The target is a bacterial HPr domain-containing protein.

Target sequence: MVKEIMLHSAEDLRQFMYLAMQSVEDIGVHTVEGKIADAKSILGLMALDYNKPVRVVTEDPHFLKQIDRWAE

Starting nanobody, numbered sequentially along the chain: QVQLVESGGGMVQPGGSLRLSCAASGFTVGDYLMAWVRRAPGKGPEWVSTISEGTDDTYYADSVKGRFTISRDNAKNTLYLQMNSLKPEDTALYYCARFDIRDSEGGGSLRSYWGQGTQVTVSS

All structures are predicted, and each effect reflects a computed assessment of the interface rather than a measurement.

## Step 1: Ser109→Asn

The starting nanobody is our first reference. Its Ser109, in CDR3, only grazes the target's Leu13. With Asn there, predicted binding is reduced, so Ser stays. The variant has no reliable pose, and so faint a contact does not explain the loss.

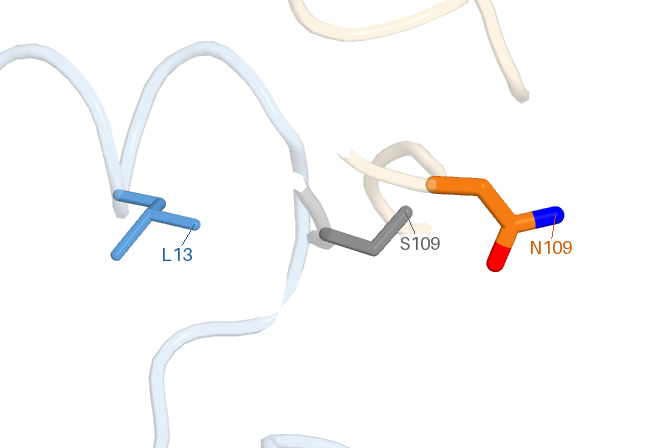
Ser109→Asn laid onto the reference pose near target Leu13, with the old side chain gray, the new one orange and target residues blue. Only one of the repeated predictions is pictured each time, with dashes for its possible hydrogen bonds; a bond that most other predictions lack is treated as absent in the text.

## Step 2: Gly107→His

Gly107, in the same loop, skims the target's Leu7, His8, Ser9 and Tyr50. Changing it to His has a strongly negative predicted effect, and the reference stands. The complex cannot be modelled with confidence. Perhaps this version of the loop depends on glycine's small size or backbone freedom.

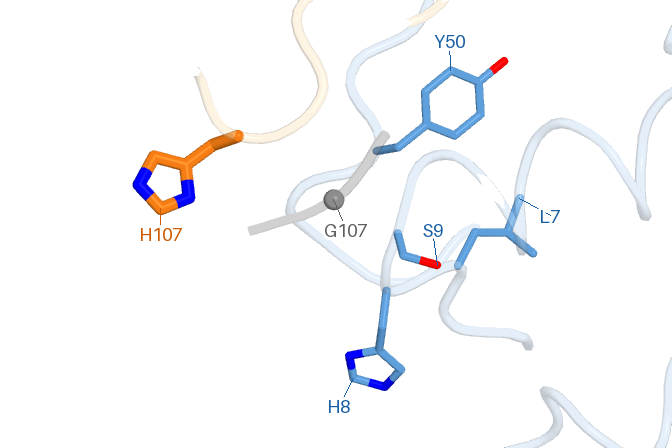
Gly107→His laid onto the reference pose beside target Leu7, His8, Ser9 and Tyr50.

## Step 3: Phe99→Met

The ring of CDR3's Phe99 rests against the target's Ile42 and Met46. Putting Met in its place reduces predicted binding, and Phe is retained. No trustworthy pose emerges, but since both residues are hydrophobic, I suspect that a broad, rigid ring covers this patch better than a flexible chain.

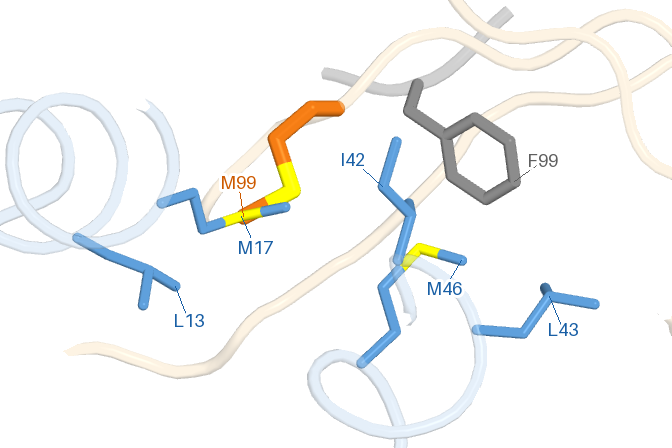
Phe99→Met with target Leu13, Met17, Ile42, Leu43 and Met46.

## Step 4: Tyr59→Leu

In CDR2, Tyr59 leans on the target's Met21. The predicted effect of Leu here is negative, so the change is dropped. The variant's placement is uncertain. Leucine's forked end may fit this surface less well than a flat ring, though that need not mean a ring is required.

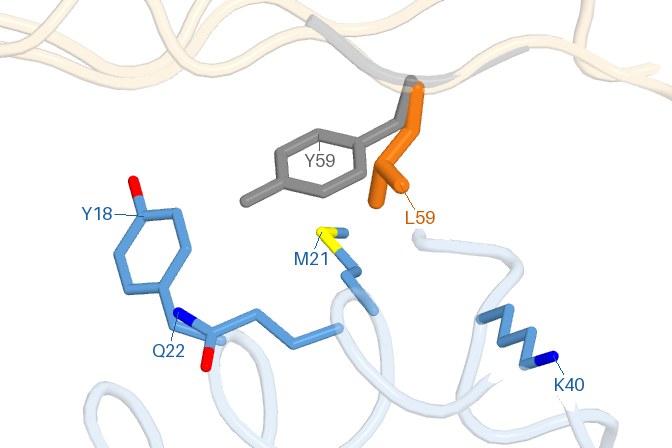
Tyr59→Leu overlaid on the reference pose, with target Tyr18, Met21, Gln22 and Lys40.

## Step 5: Ser52→Pro

Ser52, also in CDR2, lies against the target's Tyr18. Pro leaves predicted binding essentially unchanged, and the reference keeps Ser. The proline meets the same tyrosine, which suggests that a compact residue is enough here and that the serine hydroxyl contributes little.

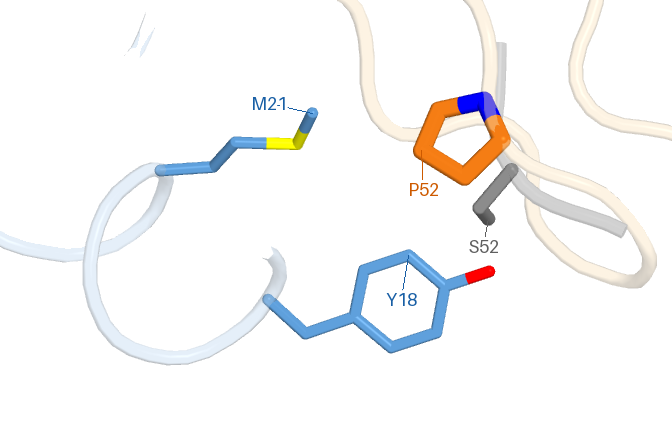
Ser52→Pro beside target Tyr18 and Met21.

## Step 6: Leu33→Tyr

This change puts Tyr in place of CDR1's Leu33, which touches the target's Tyr18 and Ile42. Predicted binding is reduced, and Leu remains. There is no dependable pose to inspect, but a longer ring with a polar tip may be hard to accommodate between those target side chains.

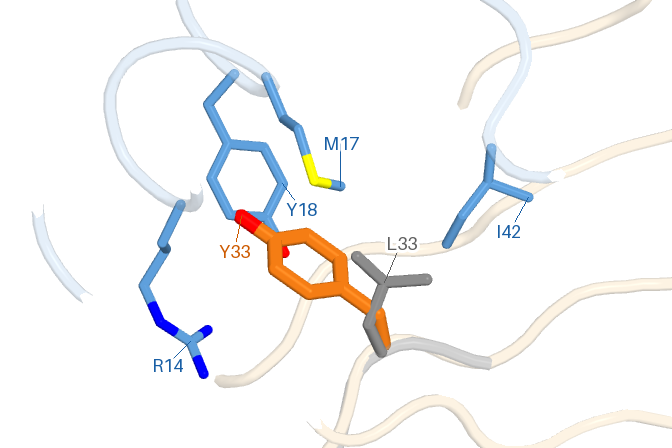
Leu33→Tyr overlaid on the reference pose, with target Arg14, Met17, Tyr18 and Ile42.

## Step 7: Leu110→Ile

Leu110 of CDR3 sits in a hydrophobic cluster formed by the target's Leu13, Met17, Ile42, Leu45 and Met46. With its isomer Ile, predicted binding is greatly improved, and this variant becomes the reference.

Ile110 keeps all those partners except Met17. The binder's Leu33 picks up Met17 and lets go of target Tyr18, while the binder's Phe99 now reaches target Leu43. Size and hydrophobicity hardly differ, so shape is the likely cause: branching closer to the backbone may let the surrounding side chains settle better.

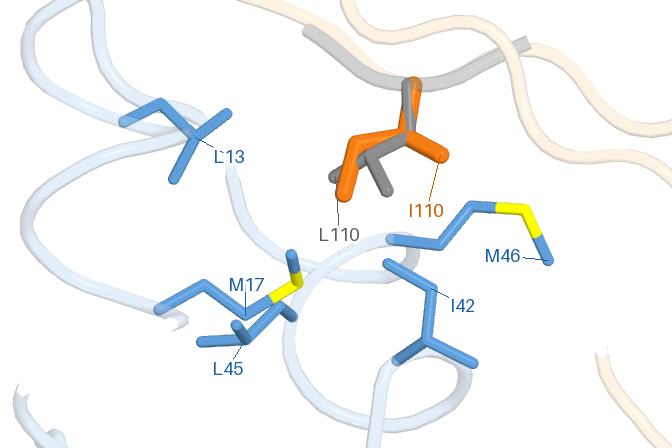
Leu110→Ile among target Leu13, Met17, Ile42, Leu45 and Met46.

## Step 8: Ser112→Met

In the new reference, CDR3's Ser112 is in contact with the target's Met46. Replacing the serine with Met sharply reduces predicted binding, so Ser is kept. The model cannot place this variant confidently. A plausible reading is that there is too little room for a long side chain, even one that suits a hydrophobic neighbor.

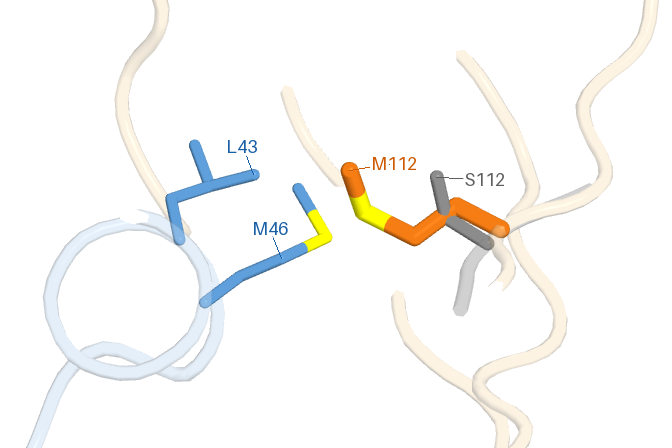
Ser112→Met laid onto the reference pose near target Leu43 and Met46.

## Step 9: Phe99→Tyr and Ile101→Leu

Two CDR3 residues change together. Phe99, which covers the target's Ile42, Leu43 and Met46, becomes Tyr. Ile101, which lies along the target's Ala10, Leu13, Arg14 and Met17 and makes a backbone hydrogen bond to Arg14, becomes Leu.

The predicted effect is strongly negative, and neither change is kept. No reliable pose is available. Burying a hydroxyl among hydrophobic groups could be costly, as could altered branching against the target helix, but the two cannot be separated here.

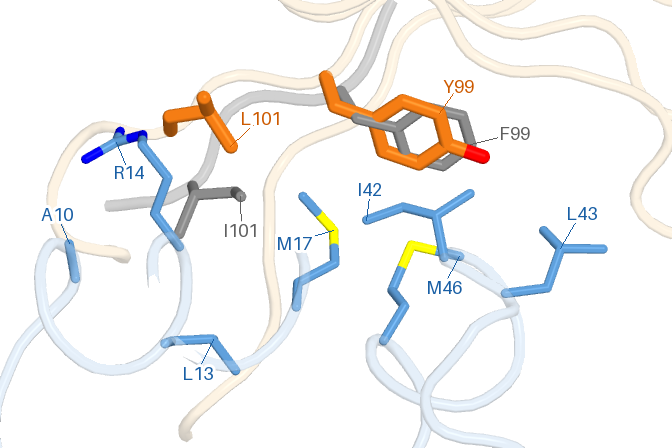
Phe99→Tyr and Ile101→Leu on the reference pose, with target Ala10, Leu13, Arg14, Met17, Ile42, Leu43 and Met46.

## Step 10: Arg102→Ile

Arg102 in CDR3 makes only glancing contact with the target's Ala10. Exchanging it for Ile has a positive predicted effect, and the change enters the reference. Ile102 is just as marginal against Ala10, so the contacts do not explain the gain. Removing a positive charge or altering the loop's preferred shape might contribute.

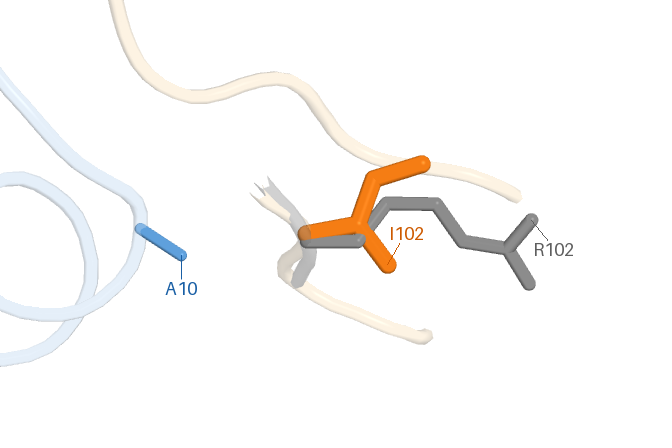
Arg102→Ile near target Ala10.

## Step 11: Gly107→His

His is tried at binder position 107 again, now with Ile102 and Ile110 in the loop. The glycine still brushes the target's Leu7, His8, Ser9 and Tyr50. This time predicted binding is about the same, and Gly stays.

His107 lies against the target's Tyr50 and Asn51, and the binder's Asp103 settles onto target Ala10, with no net benefit. The contrast with step 2 suggests that tolerance for His depends on the rest of the loop.

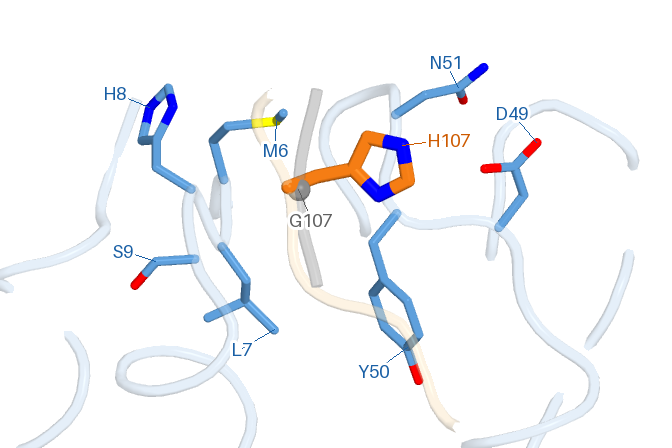
Gly107→His with target residues including Leu7, His8, Ser9, Tyr50 and Asn51.

## Step 12: Ile110→Leu

The binder's Ile110, nestled against the target's Leu13, Ile42, Leu45 and Met46, is returned to Leu. Predicted binding is greatly reduced, so the reference retains Ile.

Leu110 regains target Met17 but loses Leu13. Elsewhere, the binder's Leu33 gains target Ile42, while its Thr50 and Phe99 part from target Met21 and Leu43, respectively. Together with step 7, this suggests that the branching at position 110 affects how the wider interface seats.

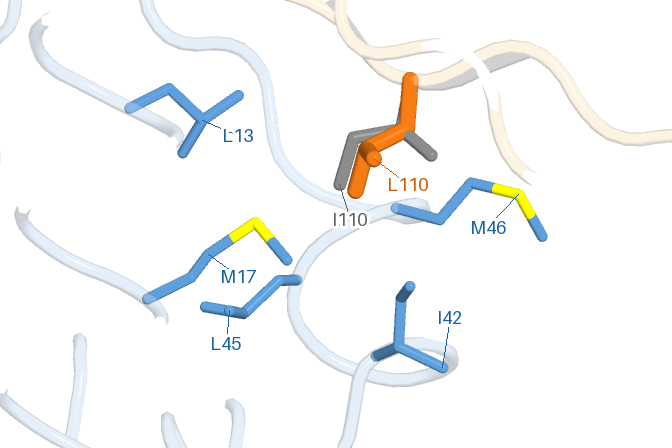
Ile110→Leu among target Leu13, Met17, Ile42, Leu45 and Met46.

## Step 13: Asp103→Trp

Asp103 of CDR3 hydrogen-bonds to the backbone of the target's Ala10. With Trp in its place, the predicted effect is strongly negative, and the change is discarded.

Trp103 spreads over the target's Leu7, His8, Ser9, Ala10, Leu13 and Tyr50 and hydrogen-bonds to the His8 backbone. However, the bond to Ala10 is gone, the binder's Leu33 and Ile101 lose target Met17, and its Phe99 loses target Leu43. The bulky ring seems to gain its contacts at the expense of the hydrophobic core.

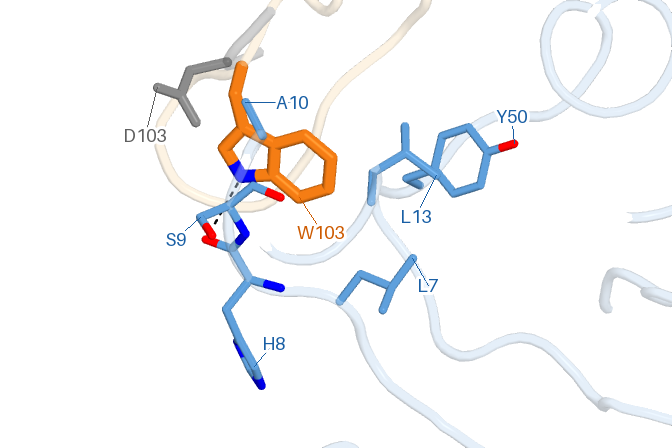
Asp103→Trp with target Leu7, His8, Ser9, Ala10, Leu13 and Tyr50.

## Step 14: Ser109→Lys

The binder's Ser109, still at the fringe of target Leu13, becomes Lys. The predicted effect is neutral, and Ser remains. Lys109 hardly reaches Leu13 either, so its charge may simply face solvent. Asn fared worse in step 1, but on a different reference, which prevents a direct comparison.

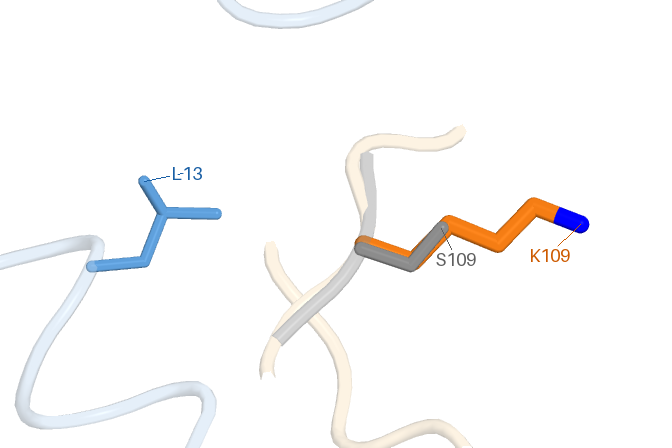
Ser109→Lys near target Leu13.

## Step 15: Tyr59→Val

CDR2's Tyr59 now touches both Tyr18 and Met21 of the target. Shrinking it to Val leaves predicted binding roughly where it was, and the reference holds.

Val59 keeps only Met21. The binder's Ser52 shifts from target Tyr18 to Met21, while its Thr50 loses Met21 and its Val37 loses target Leu43. The ring appears dispensable in this setting, although the contacts do not show why these losses cost so little.

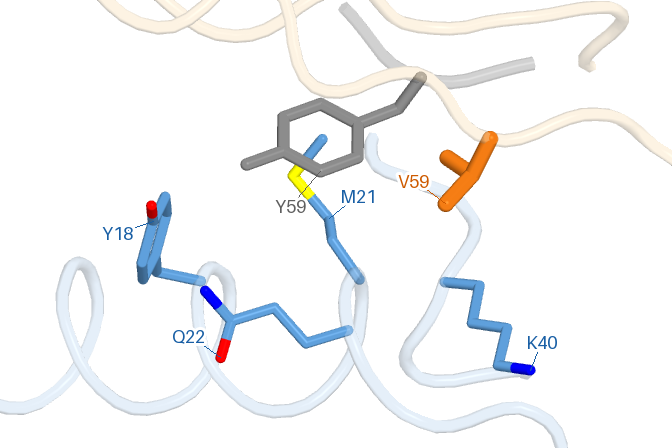
Tyr59→Val with target Tyr18, Met21, Gln22 and Lys40.

## Step 16: Glu53→Gln and Asp103→Ile

Glu53 in CDR2 forms a salt bridge with the target's Arg14 and a hydrogen bond to its Tyr18, while Asp103 in CDR3 bonds to the target's Ala10 backbone. When they become Gln and Ile, respectively, predicted binding is much reduced, and both acids stay.

The resulting pose is too uncertain to read. Gln cannot form a salt bridge and an Ile side chain cannot hydrogen-bond, so either change, or both, could be responsible.

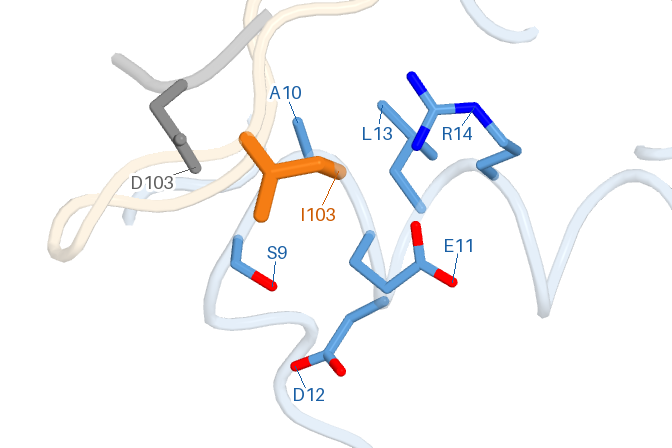
Asp103→Ile laid onto the reference pose beside target residues Ser9 through Arg14.

## Step 17: Tyr59→Phe and Asp103→Pro

Here Phe replaces the binder's Tyr59, which lies on target Tyr18 and Met21, and Pro replaces its Asp103, the hydrogen-bond partner of target Ala10. The pair has a negative predicted effect and is not carried forward.

Phe59 holds Met21 but not Tyr18, and Pro103 rests on Ala10 without the hydrogen bond. Losing that bond would fit steps 13 and 16 as an explanation, but this step does not isolate it.

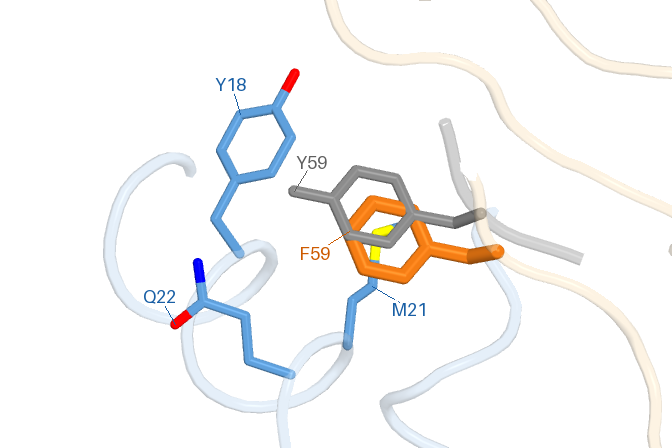
Tyr59→Phe with target Tyr18, Met21 and Gln22.

## Step 18: Ile102→Tyr and Gly108→Pro

In CDR3, Ile102, scarcely touching target Ala10, becomes Tyr. Gly108, hovering by the target's Leu7, His8, Ser9, Ala10, Leu13 and Tyr50, becomes Pro. Predicted binding is improved, and both changes join the reference.

Tyr102 remains peripheral, whereas Pro108 fits against the target's Leu7, His8, Ser9, Leu13 and Tyr50. The binder's Asp103 also closes onto target Ala10, and its Gly106 forms a backbone-to-backbone hydrogen bond with target Asn51. Proline may fill a hollow and stiffen the loop, but the gain can be assigned only to the pair.

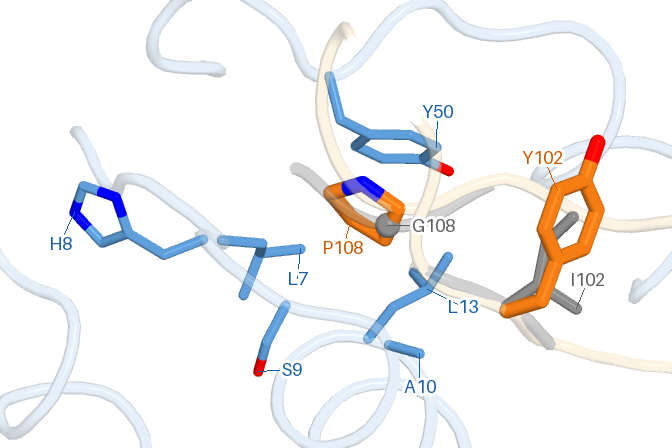
Ile102→Tyr and Gly108→Pro with target Leu7, His8, Ser9, Ala10, Leu13 and Tyr50.

## The resulting design

The best design overall is the one from step 18. Relative to the start it carries Arg102→Tyr, Gly108→Pro and Leu110→Ile. Its predicted binding is greatly improved, and its interface is modelled with confidence.

Final sequence: QVQLVESGGGMVQPGGSLRLSCAASGFTVGDYLMAWVRRAPGKGPEWVSTISEGTDDTYYADSVKGRFTISRDNAKNTLYLQMNSLKPEDTALYYCARFDIYDSEGGPSIRSYWGQGTQVTVSS

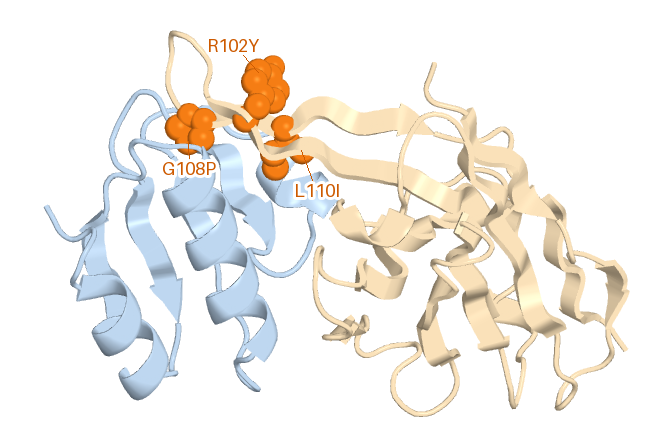
The whole final complex, with the target pale blue, the binder pale orange and the side chains that differ from the start as orange spheres.

## What this target wants from a binder

The predictions favor closely fitted hydrophobic side chains against the target's helices. In CDR3, that means Ile110 on target Leu13, Ile42, Leu45 and Met46, Phe99 on target Ile42, Leu43 and Met46, and Ile101 along the helix bearing Ala10 and Met17. CDR1's Leu33 also meets Met17. The framework's Val37, Pro45, Trp47 and Trp114 surround target Leu43, although none of them is varied here.

Around this core, the favored designs keep two acids: Glu53 facing target Arg14 and Tyr18, and Asp103 at the target's Ala10 backbone. Glu53 is changed only as part of a pair, so its importance is less certain. Pro108 against the target's loops is favored in combination with Tyr102. The binder tolerates Pro52, Val59, His107 and Lys109 without predicted gain, but that tolerance is conditional, since Leu59, His107 and Asn109 all reduce predicted binding in the starting design.

The predictions argue against Leu at binder position 110, Met at 99 or 112, Tyr at 33 and Trp at 103, and they prefer Ile to Arg at 102. On this surface, they favor a side chain of well-matched shape over a larger one that adds contacts but disturbs the core.